Mutating a nanobody against a Pseudomonas phage tail protein

Target, a phage tail protein from Pseudomonas: MAISINYAQSTSTGTITVGGTGAAPNTVLNLQQANTGYLYGQMTSSYDGSFAGTFAGIPSGTRQDLAIYDITISRYTPYYYVDVR

Starting nanobody, numbered sequentially along the chain: QVQLVESGGGLVQAGGSLRLSCAASGFTFKYYDMRWYRQAPGKEREWVAAIDPLGRSTYYADSVKGRFTISRDNAKNTVYLQMNSLKPEDTAVYYCNVFVLRRGRGSAEYWGQGTQVTVSA

Predicted structure:
Amino acid sequence: MAISINYAQSTSTGTITVGGTGAAPNTVLNLQQANTGYLYGQMTSSYDGSFAGTFAGIPSGTRQDLAIYDITISRYTPYYYVDVR
Amino acid sequence: QVQLVESGGGLVQAGGSLRLSCAASGFTFKYYDMRWYRQAPGKEREWVAAIDPLGRSTYYADSVKGRFTISRDNAKNTVYLQMNSLKPEDTAVYYCNVFVLRRGRGSAEYWGQGTQVTVSA
Repeated sequence: MAISINYAQSTSTGTITVGGTGAAPNTVLNLQQANTGYLYGQMTSSYDGSFAGTFAGIPSGTRQDLAIYDITISRYTPYYYVDVR
Repeated sequence: QVQLVESGGGLVQAGGSLRLSCAASGFTFKYYDMRWYRQAPGKEREWVAAIDPLGRSTYYADSVKGRFTISRDNAKNTVYLQMNSLKPEDTAVYYCNVFVLRRGRGSAEYWGQGTQVTVSA
């Protein structure tokens, strides 16, 4: 199963909520800005390889390309973009 | 351009210790996981250890757990592998490795040239 971001949305100023599937179980995942590599934060996948997290400090009023790295499988998701409030 | 340069390899007696270094350049080191791999003669390259960008989460292959420690110094753009209680089976070329995000292209994988570790019985 390939790791993927299934949704990303911005429900308040400078925040993004992301979720997806296909991660290794119980592993650290890095949320990064795909064009620069900037690390927005980390989350931990569930036992079934699903993941979700909410992150602040994202430049509001911008379009962000996102990628998530799974340290265990050593793979990035495809890029997924979101308009940030 | 991304460069990874390993150093610190050498010849050591079984039970001894070595500390490997990997100097990184050409990308913002503190944003990325770093990994060590090794390749013994006639064998496939195998993963050894990984460390997250902040140095908080570390991961090891079963064969090295308790003997090897991965660490990083983000101020020096360097990742380390402290190898203790070395065994002849640890003899290999050791490589550091990173996946770096590229504008519009997805990620790209980079390897160093490797450093030889030889453990004599």

All structures and binding effects here are computed predictions, not measurements.

1. The p.Leu54Phe + p.Arg102Ile + p.Arg103Gly design's predicted affinity for the target increases. In the binder's CDR2, Leu54 has no stable contact, whereas Phe54 rests against target Leu39 and Gln42, plausibly because its ring covers more surface. In CDR3, position 102 loses its backbone hydrogen bond to target Tyr79, and position 103 still only grazes target Asn35. Binder Tyr31 also gains contact with target Leu39, and binder Tyr59 bonds to the backbone of target Val28. The mutations share the credit, and this design becomes the template, the running best on which further mutations are made.

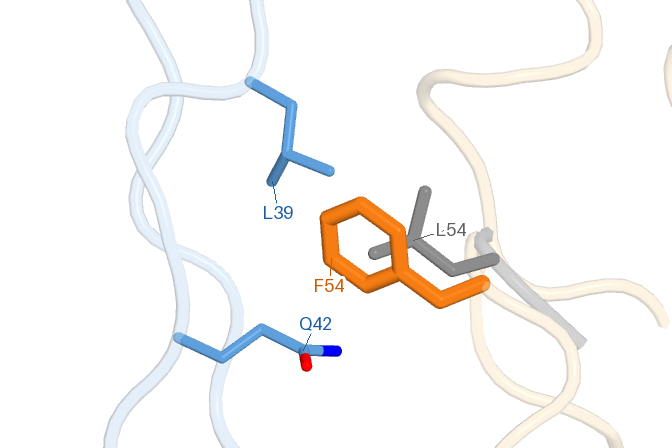
The p.Leu54Phe site, with the old side chain in gray, the new one in orange, and target Leu39 and Gln42 in blue. Each close-up shows one of several predicted models, with close polar atoms joined by dashes; only those that persist from model to model count as bonds in the text.

2. Binding under p.Asp33Tyr + p.Leu101Trp + p.Gly104Phe is predicted to be severely impaired, and no reliable pose emerges. In the template, binder Asp33 hydrogen-bonds to target Asn30 and lies against Tyr69 and Ile71. Binder Leu101 nestles among target Gln32, Ala34, Gly37, Tyr76 and Tyr79, while binder Gly104 is peripheral. Large rings may crowd the sites at 33 and 101.

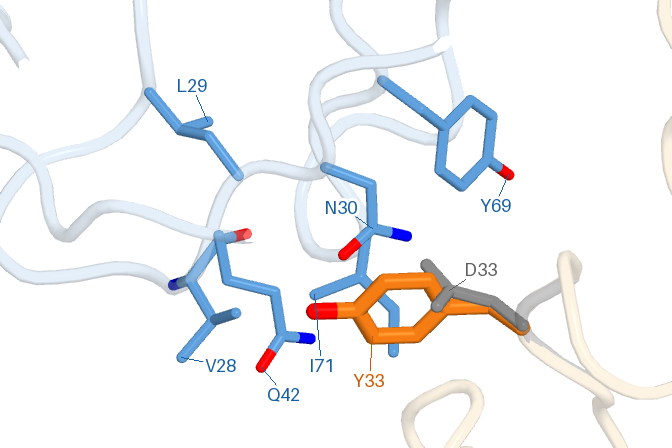
The p.Asp33Tyr mutation overlaid on the template pose, near target Asn30, Tyr69 and Ile71.

3. The pair p.Ser57Leu + p.Gly104Leu yields a binder expected to grip the target far less firmly than the template. Binder Ser57 and Gly104 only brush target Val28 and Asn35, respectively, yet the mutant cannot be placed with confidence. Such light contacts do not explain the loss.

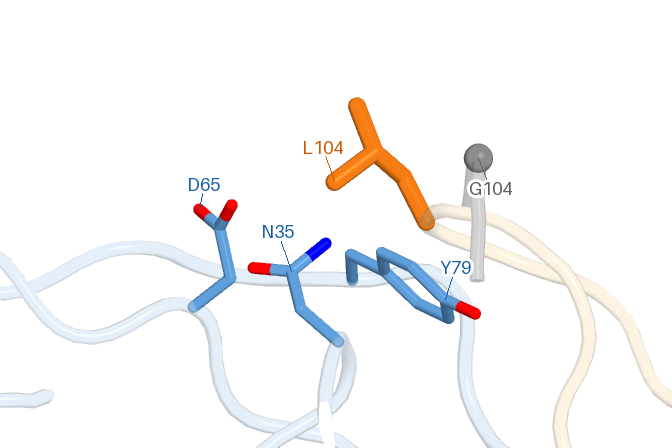
The p.Gly104Leu mutation overlaid on the template pose, with target Asn35, Asp65 and Tyr79.

4. The p.Tyr31Ile + p.Phe54Gln + p.Tyr59Thr design's computed affinity falls sharply, and its pose is uncertain. In the template's CDR1, Tyr31 covers the target loop of Gly37, Tyr38 and Leu39, and its backbone bonds to target Gln32. Binder Phe54 also meets Leu39, and binder Tyr59 leans on target Ile71. Replacing these rings together probably strips away much of the packing surface.

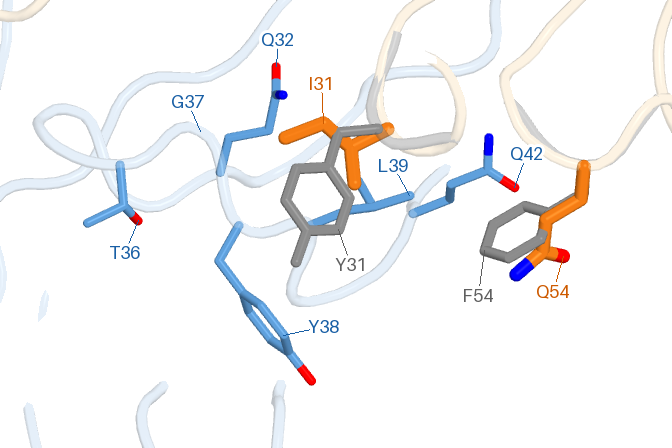
The p.Tyr31Ile + p.Phe54Gln mutations on the template pose, with target Gly37, Tyr38, Leu39 and Gln42.

5. Modelled binding under p.Tyr31Gly + p.Pro53Lys + p.Phe54Met is greatly impaired, with no dependable pose. All the original side chains converge on target Leu39, and binder Pro53 also touches target Asn30. Losing the rings and adding a long, charged lysine likely dismantles this largely nonpolar cluster.

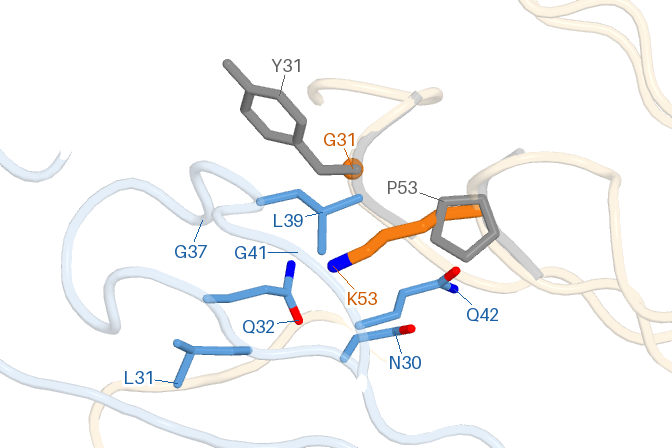
The p.Tyr31Gly + p.Pro53Lys mutations on the template pose, with target Asn30, Gln32 and Leu39.

6. The set p.Tyr31Phe + p.Asp33Glu + p.Ser57Trp yields a binder predicted to hold the target much less firmly than the template. Binder Phe31 keeps the backbone bond but loses target Leu39, while binder Trp57 settles against target Val28. Binder Glu33 bonds to target Tyr69 instead of Asn30. Elsewhere, binder Arg35 and Tyr59 lose their bonds to target Tyr69 and Val28, and binder Ala50 leaves target Ile71. The longer acid may upset the polar network, though its effect is not isolated.

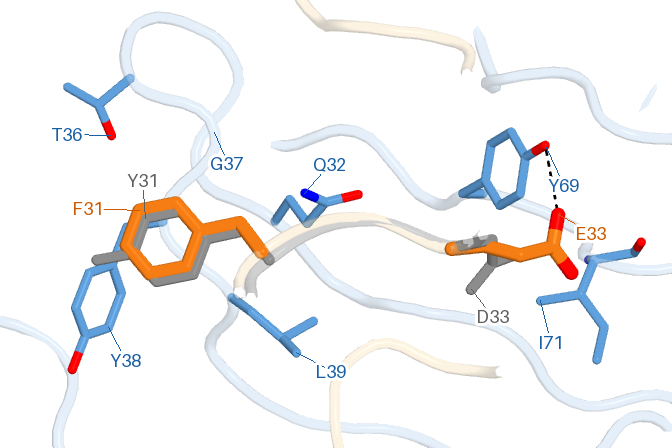
The p.Tyr31Phe + p.Asp33Glu sites, with target Tyr38, Leu39, Tyr69 and Ile71.

7. The p.Tyr59His + p.Phe99Asn design's predicted affinity increases. Binder His59 stays against target Ile71 but gives up the bond to the Val28 backbone. In CDR3, Asn99 keeps contact with target Tyr69 and loses Ser74. Smaller, more polar side chains appear acceptable here, although the contacts do not explain the gain. Both mutations join the template.

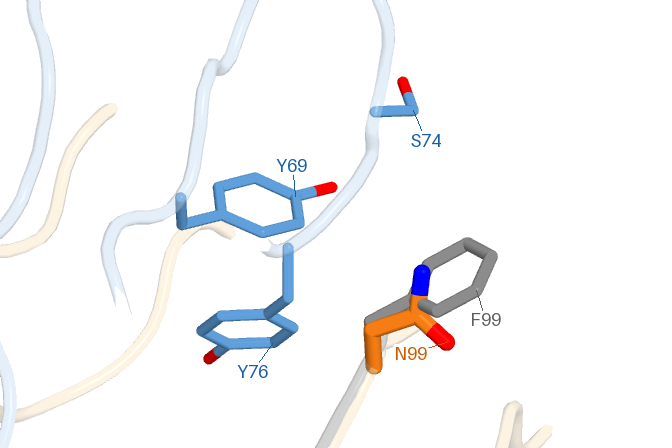
The p.Phe99Asn site, with target Tyr69, Ser74 and Tyr76.

8. Binding under p.Asp33Arg + p.Asn99Arg is computed to be far weaker, without a trustworthy pose. Both original residues touch target Tyr69, and binder Asp33 supplies the bond to target Asn30. Long, positive side chains sharing this patch may crowd and repel each other.

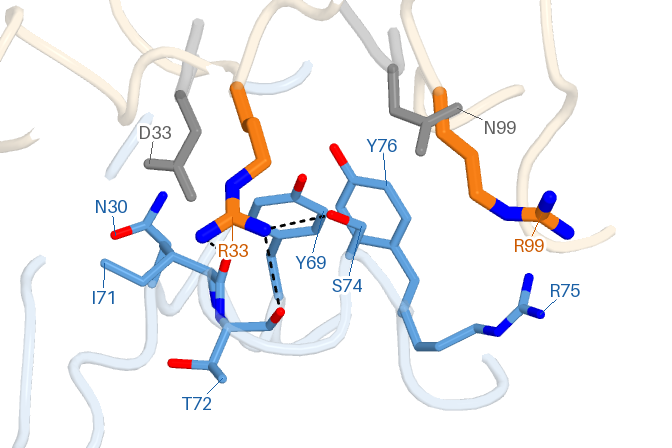
The p.Asp33Arg + p.Asn99Arg sites, with target Asn30, Tyr69 and Arg75.

9. The set p.Tyr31Arg + p.Asp52Trp + p.Arg56Leu gives a much looser predicted grip than the template, and the pose is unresolved. Binder Asp52 and Arg56 both hydrogen-bond to target Gln42 in the template. Hydrophobic replacements probably suit that amide poorly, and the binder also loses the Tyr31 ring that covers the target loop.

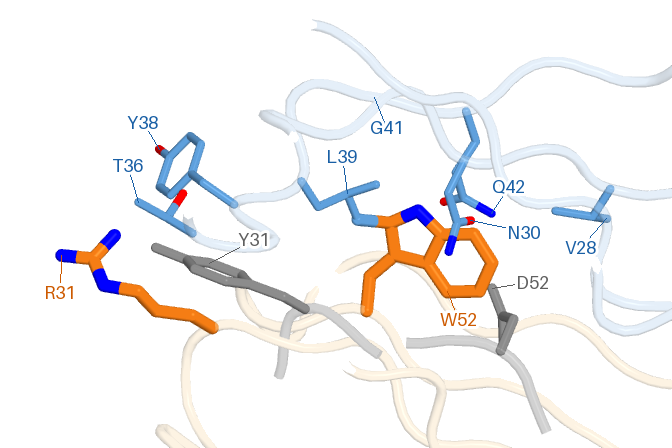
The p.Tyr31Arg + p.Asp52Trp sites, with target Tyr38, Leu39 and Gln42.

10. The p.Asp52Gly + p.Pro53Thr + p.Asn99Leu design's modelled affinity decreases. Binder Gly52 loses the bond to target Gln42, and binder Thr53 retains target Leu39 but not Asn30. Binder Leu99 adds target Arg75 and Tyr76 to the Tyr69 contact, while the backbone bond from binder Gly103 to target Tyr79 disappears. The extra packing seems insufficient to offset these losses.

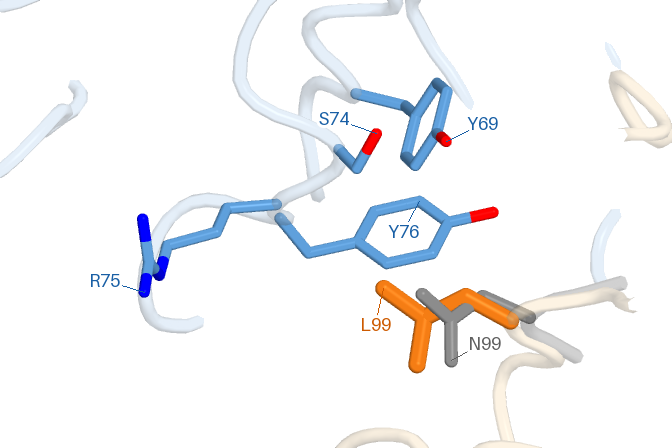
The p.Asn99Leu site, with target Tyr69, Arg75 and Tyr76.

11. Predicted binding under p.Tyr31Trp + p.Asp33Gly + p.Gly104Gln is heavily impaired, and the binder has no convincing placement. Glycine at binder position 33 removes the side chain that meets target Asn30, Tyr69 and Ile71. Tryptophan at 31 remains aromatic but may fit the target loop poorly. Binder Gly104 has only glancing contacts to lose.

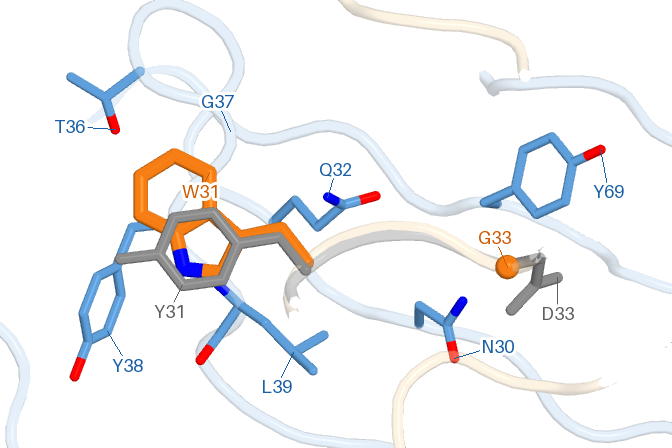
The p.Tyr31Trp + p.Asp33Gly mutations on the template pose, with target Asn30, Tyr38 and Tyr69.

12. The set p.Tyr31Asn + p.Asp52Ser + p.Pro53Gly yields a binder expected to grip far less firmly than the template. Binder Asn31 keeps target Gln32 and Gly37 and adds a bond to the Thr36 backbone, but loses Tyr38 and Leu39. Binder Ser52 and Gly53 make no lasting contacts, and binder Phe54 and His59 release target Gln42 and Ile71, respectively. CDR2 appears to loosen broadly, perhaps for lack of the rigid proline and the aspartate's bond.

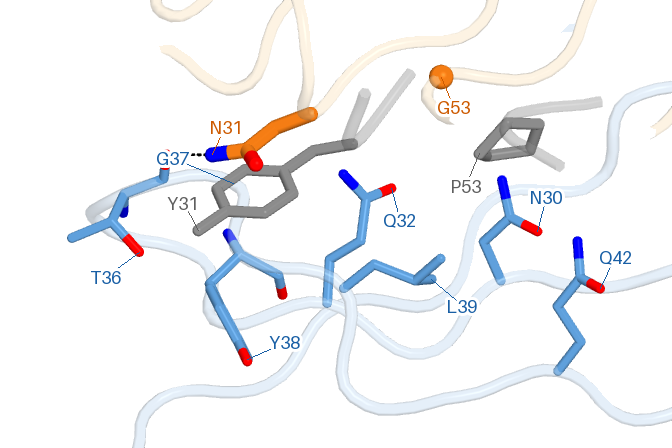
The p.Tyr31Asn + p.Pro53Gly sites, with target Asn30, Gln32, Thr36 and Leu39.

13. The p.Tyr31Asp + p.Gly106Glu design's computed affinity drops steeply, leaving no reliable pose. Binder Asp31 puts a charge where a ring covered target Tyr38 and Leu39. Binder Gly106 bonds through its backbone to target Tyr79 in the template, and glutamate may disfavor the loop shape that allows this.

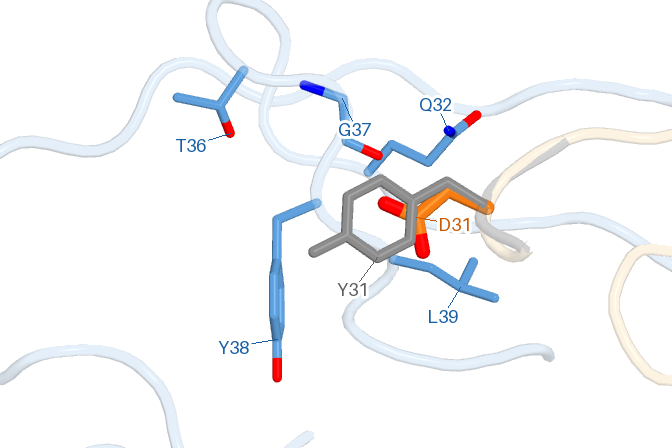
The p.Tyr31Asp mutation on the template pose, with target Gly37, Tyr38 and Leu39.

14. Binding under p.Tyr31Ile + p.Ile51Met is predicted to be greatly impaired, with the pose in doubt. Binder Ile51 only skims target Ile71, so suspicion falls on position 31, where a branched side chain may not replace a flat ring against the target loop. An effect of Met51 on the nanobody's own structure remains possible.

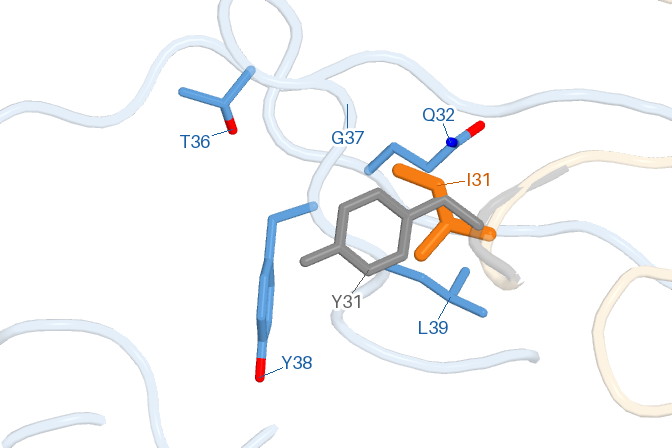
The p.Tyr31Ile mutation on the template pose, with target Gln32, Tyr38 and Leu39.

15. The pair p.Arg35Lys + p.Asp52Tyr yields a binder modelled to hold less firmly than the template. Binder Lys35 keeps the bond to target Tyr69, adds one to Ser74 and touches Ile71. Binder Tyr52 trades the bond to target Gln42 for packing against Val28 and Ile71, while binder His59 loses Ile71. The new contacts may displace more useful ones.

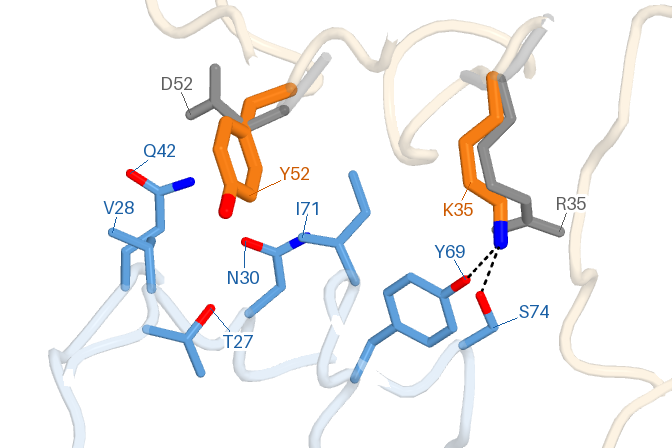
The p.Arg35Lys + p.Asp52Tyr sites, with target Val28, Gln42, Tyr69, Ile71 and Ser74.

16. The p.Lys30Tyr + p.Tyr31Lys + p.Gly104Ser design's expected affinity decreases greatly, and no credible pose results. Binder positions 30 and 104 lie at the fringe of the template's interface, so losing Tyr31 against the target loop is the likeliest cause. A tyrosine one position earlier does not appear to compensate.

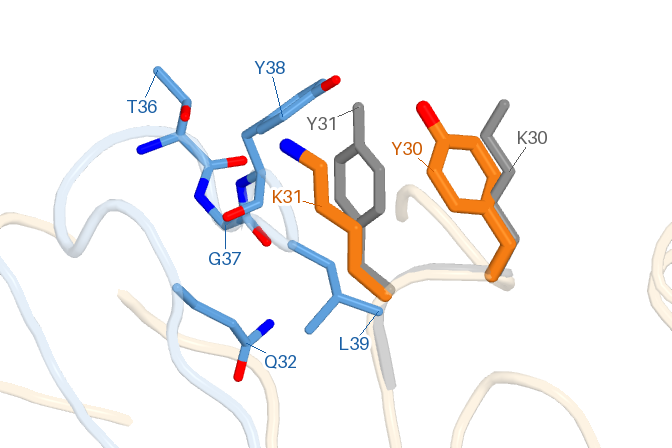
The p.Lys30Tyr + p.Tyr31Lys mutations on the template pose, with target Gly37, Tyr38 and Leu39.

17. Predicted binding under p.Arg56Asn + p.Gly104Thr is roughly preserved. Binder Asn56 loses the bond to target Gln42, and binder Thr104 merely grazes target Asn35. This suggests that the Arg56 bond is dispensable and that position 104 need not be glycine. Neither mutation enters the template.

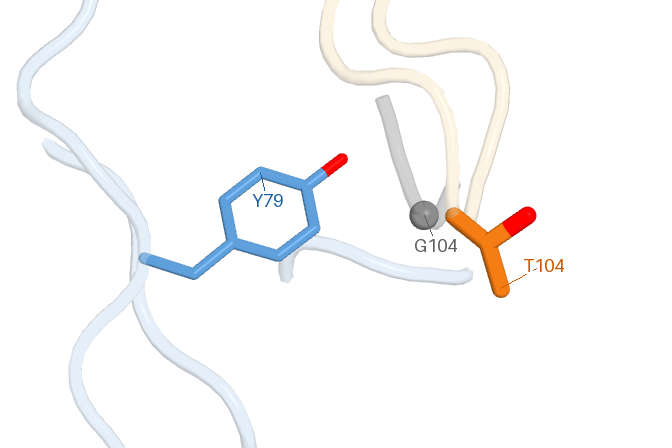
The p.Gly104Thr site, with target Tyr79.

18. The set p.Tyr31Asn + p.Asp33Trp + p.Gly104Asp gives a far weaker computed grip than the template, with no secure pose. The binder loses both the ring over target Leu39 and the small acid that bonds to target Asn30. These CDR1 changes probably outweigh the peripheral one at 104, though the effects cannot be separated.

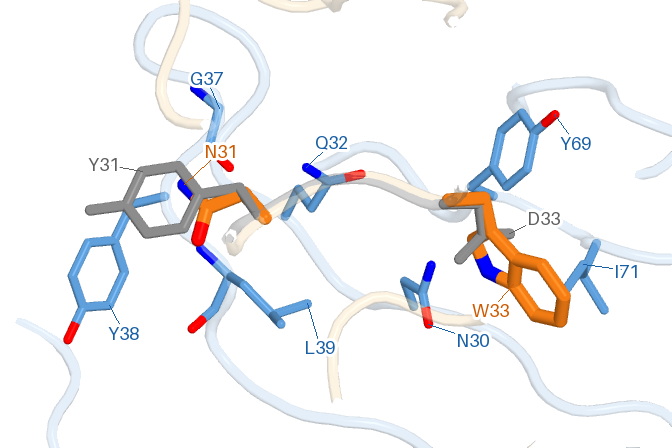
The p.Tyr31Asn + p.Asp33Trp mutations on the template pose, with target Asn30, Leu39 and Tyr69.

19. The p.Lys30Leu + p.Gly104Asp design's predicted affinity decreases. Binder Leu30, like the lysine, only brushes target Leu39, and binder Asp104 loses faint contacts with target Asn35 and Tyr79. These small differences do not readily account for the decline.

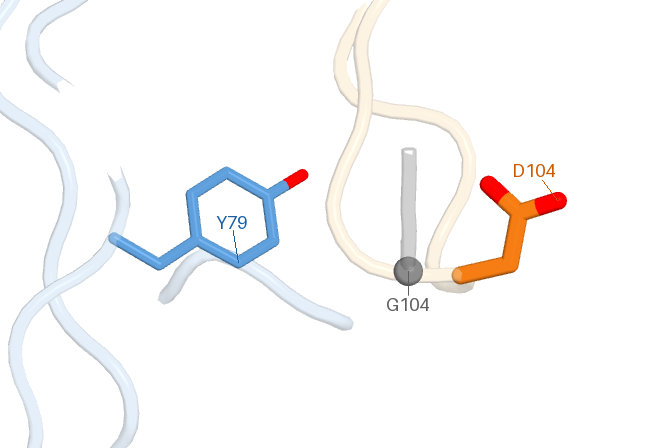
The p.Gly104Asp site, with target Tyr79.

The best overall is design 7, which carries p.Leu54Phe + p.Tyr59His + p.Phe99Asn + p.Arg102Ile + p.Arg103Gly. It is predicted to bind far better than the starting nanobody, with moderate confidence in its interface.

Final sequence: QVQLVESGGGLVQAGGSLRLSCAASGFTFKYYDMRWYRQAPGKEREWVAAIDPFGRSTHYADSVKGRFTISRDNAKNTVYLQMNSLKPEDTAVYYCNVNVLIGGRGSAEYWGQGTQVTVSA

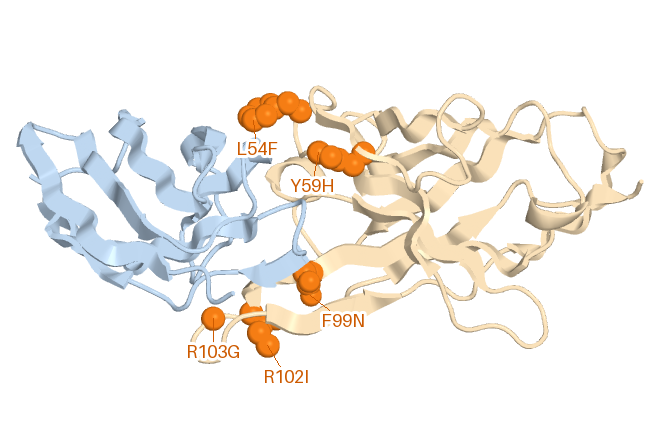
The final complex, with the target in pale blue, the binder in pale orange, and side chains that differ from the start as orange spheres.

The predictions favor a binder that surrounds target Leu39 with rings, supplied by Tyr31, Pro53 and Phe54. They also favor short acids facing the target's amides, with Asp33 at target Asn30 and Asp52 at target Gln42. Binder Arg35 and Asn99 provide polar side chains at target Tyr69, while binder Ala50 and His59 sit against target Ile71. In CDR3, Leu101 gives aliphatic packing against target Gln32, Ala34 and Tyr76, and binder Gly103 and Gly106 offer their backbones to target Tyr79.

The predictions argue most strongly against replacing binder Tyr31 or Asp33. Every design that does so fares far worse, although each carries other mutations too. Designs that replace binder Asp52 or Pro53 also lose ground, even when they add packing. Binder positions 56 and 104 tolerate asparagine and threonine, but bulky or acidic residues at 104 appear only in designs with weaker predicted binding.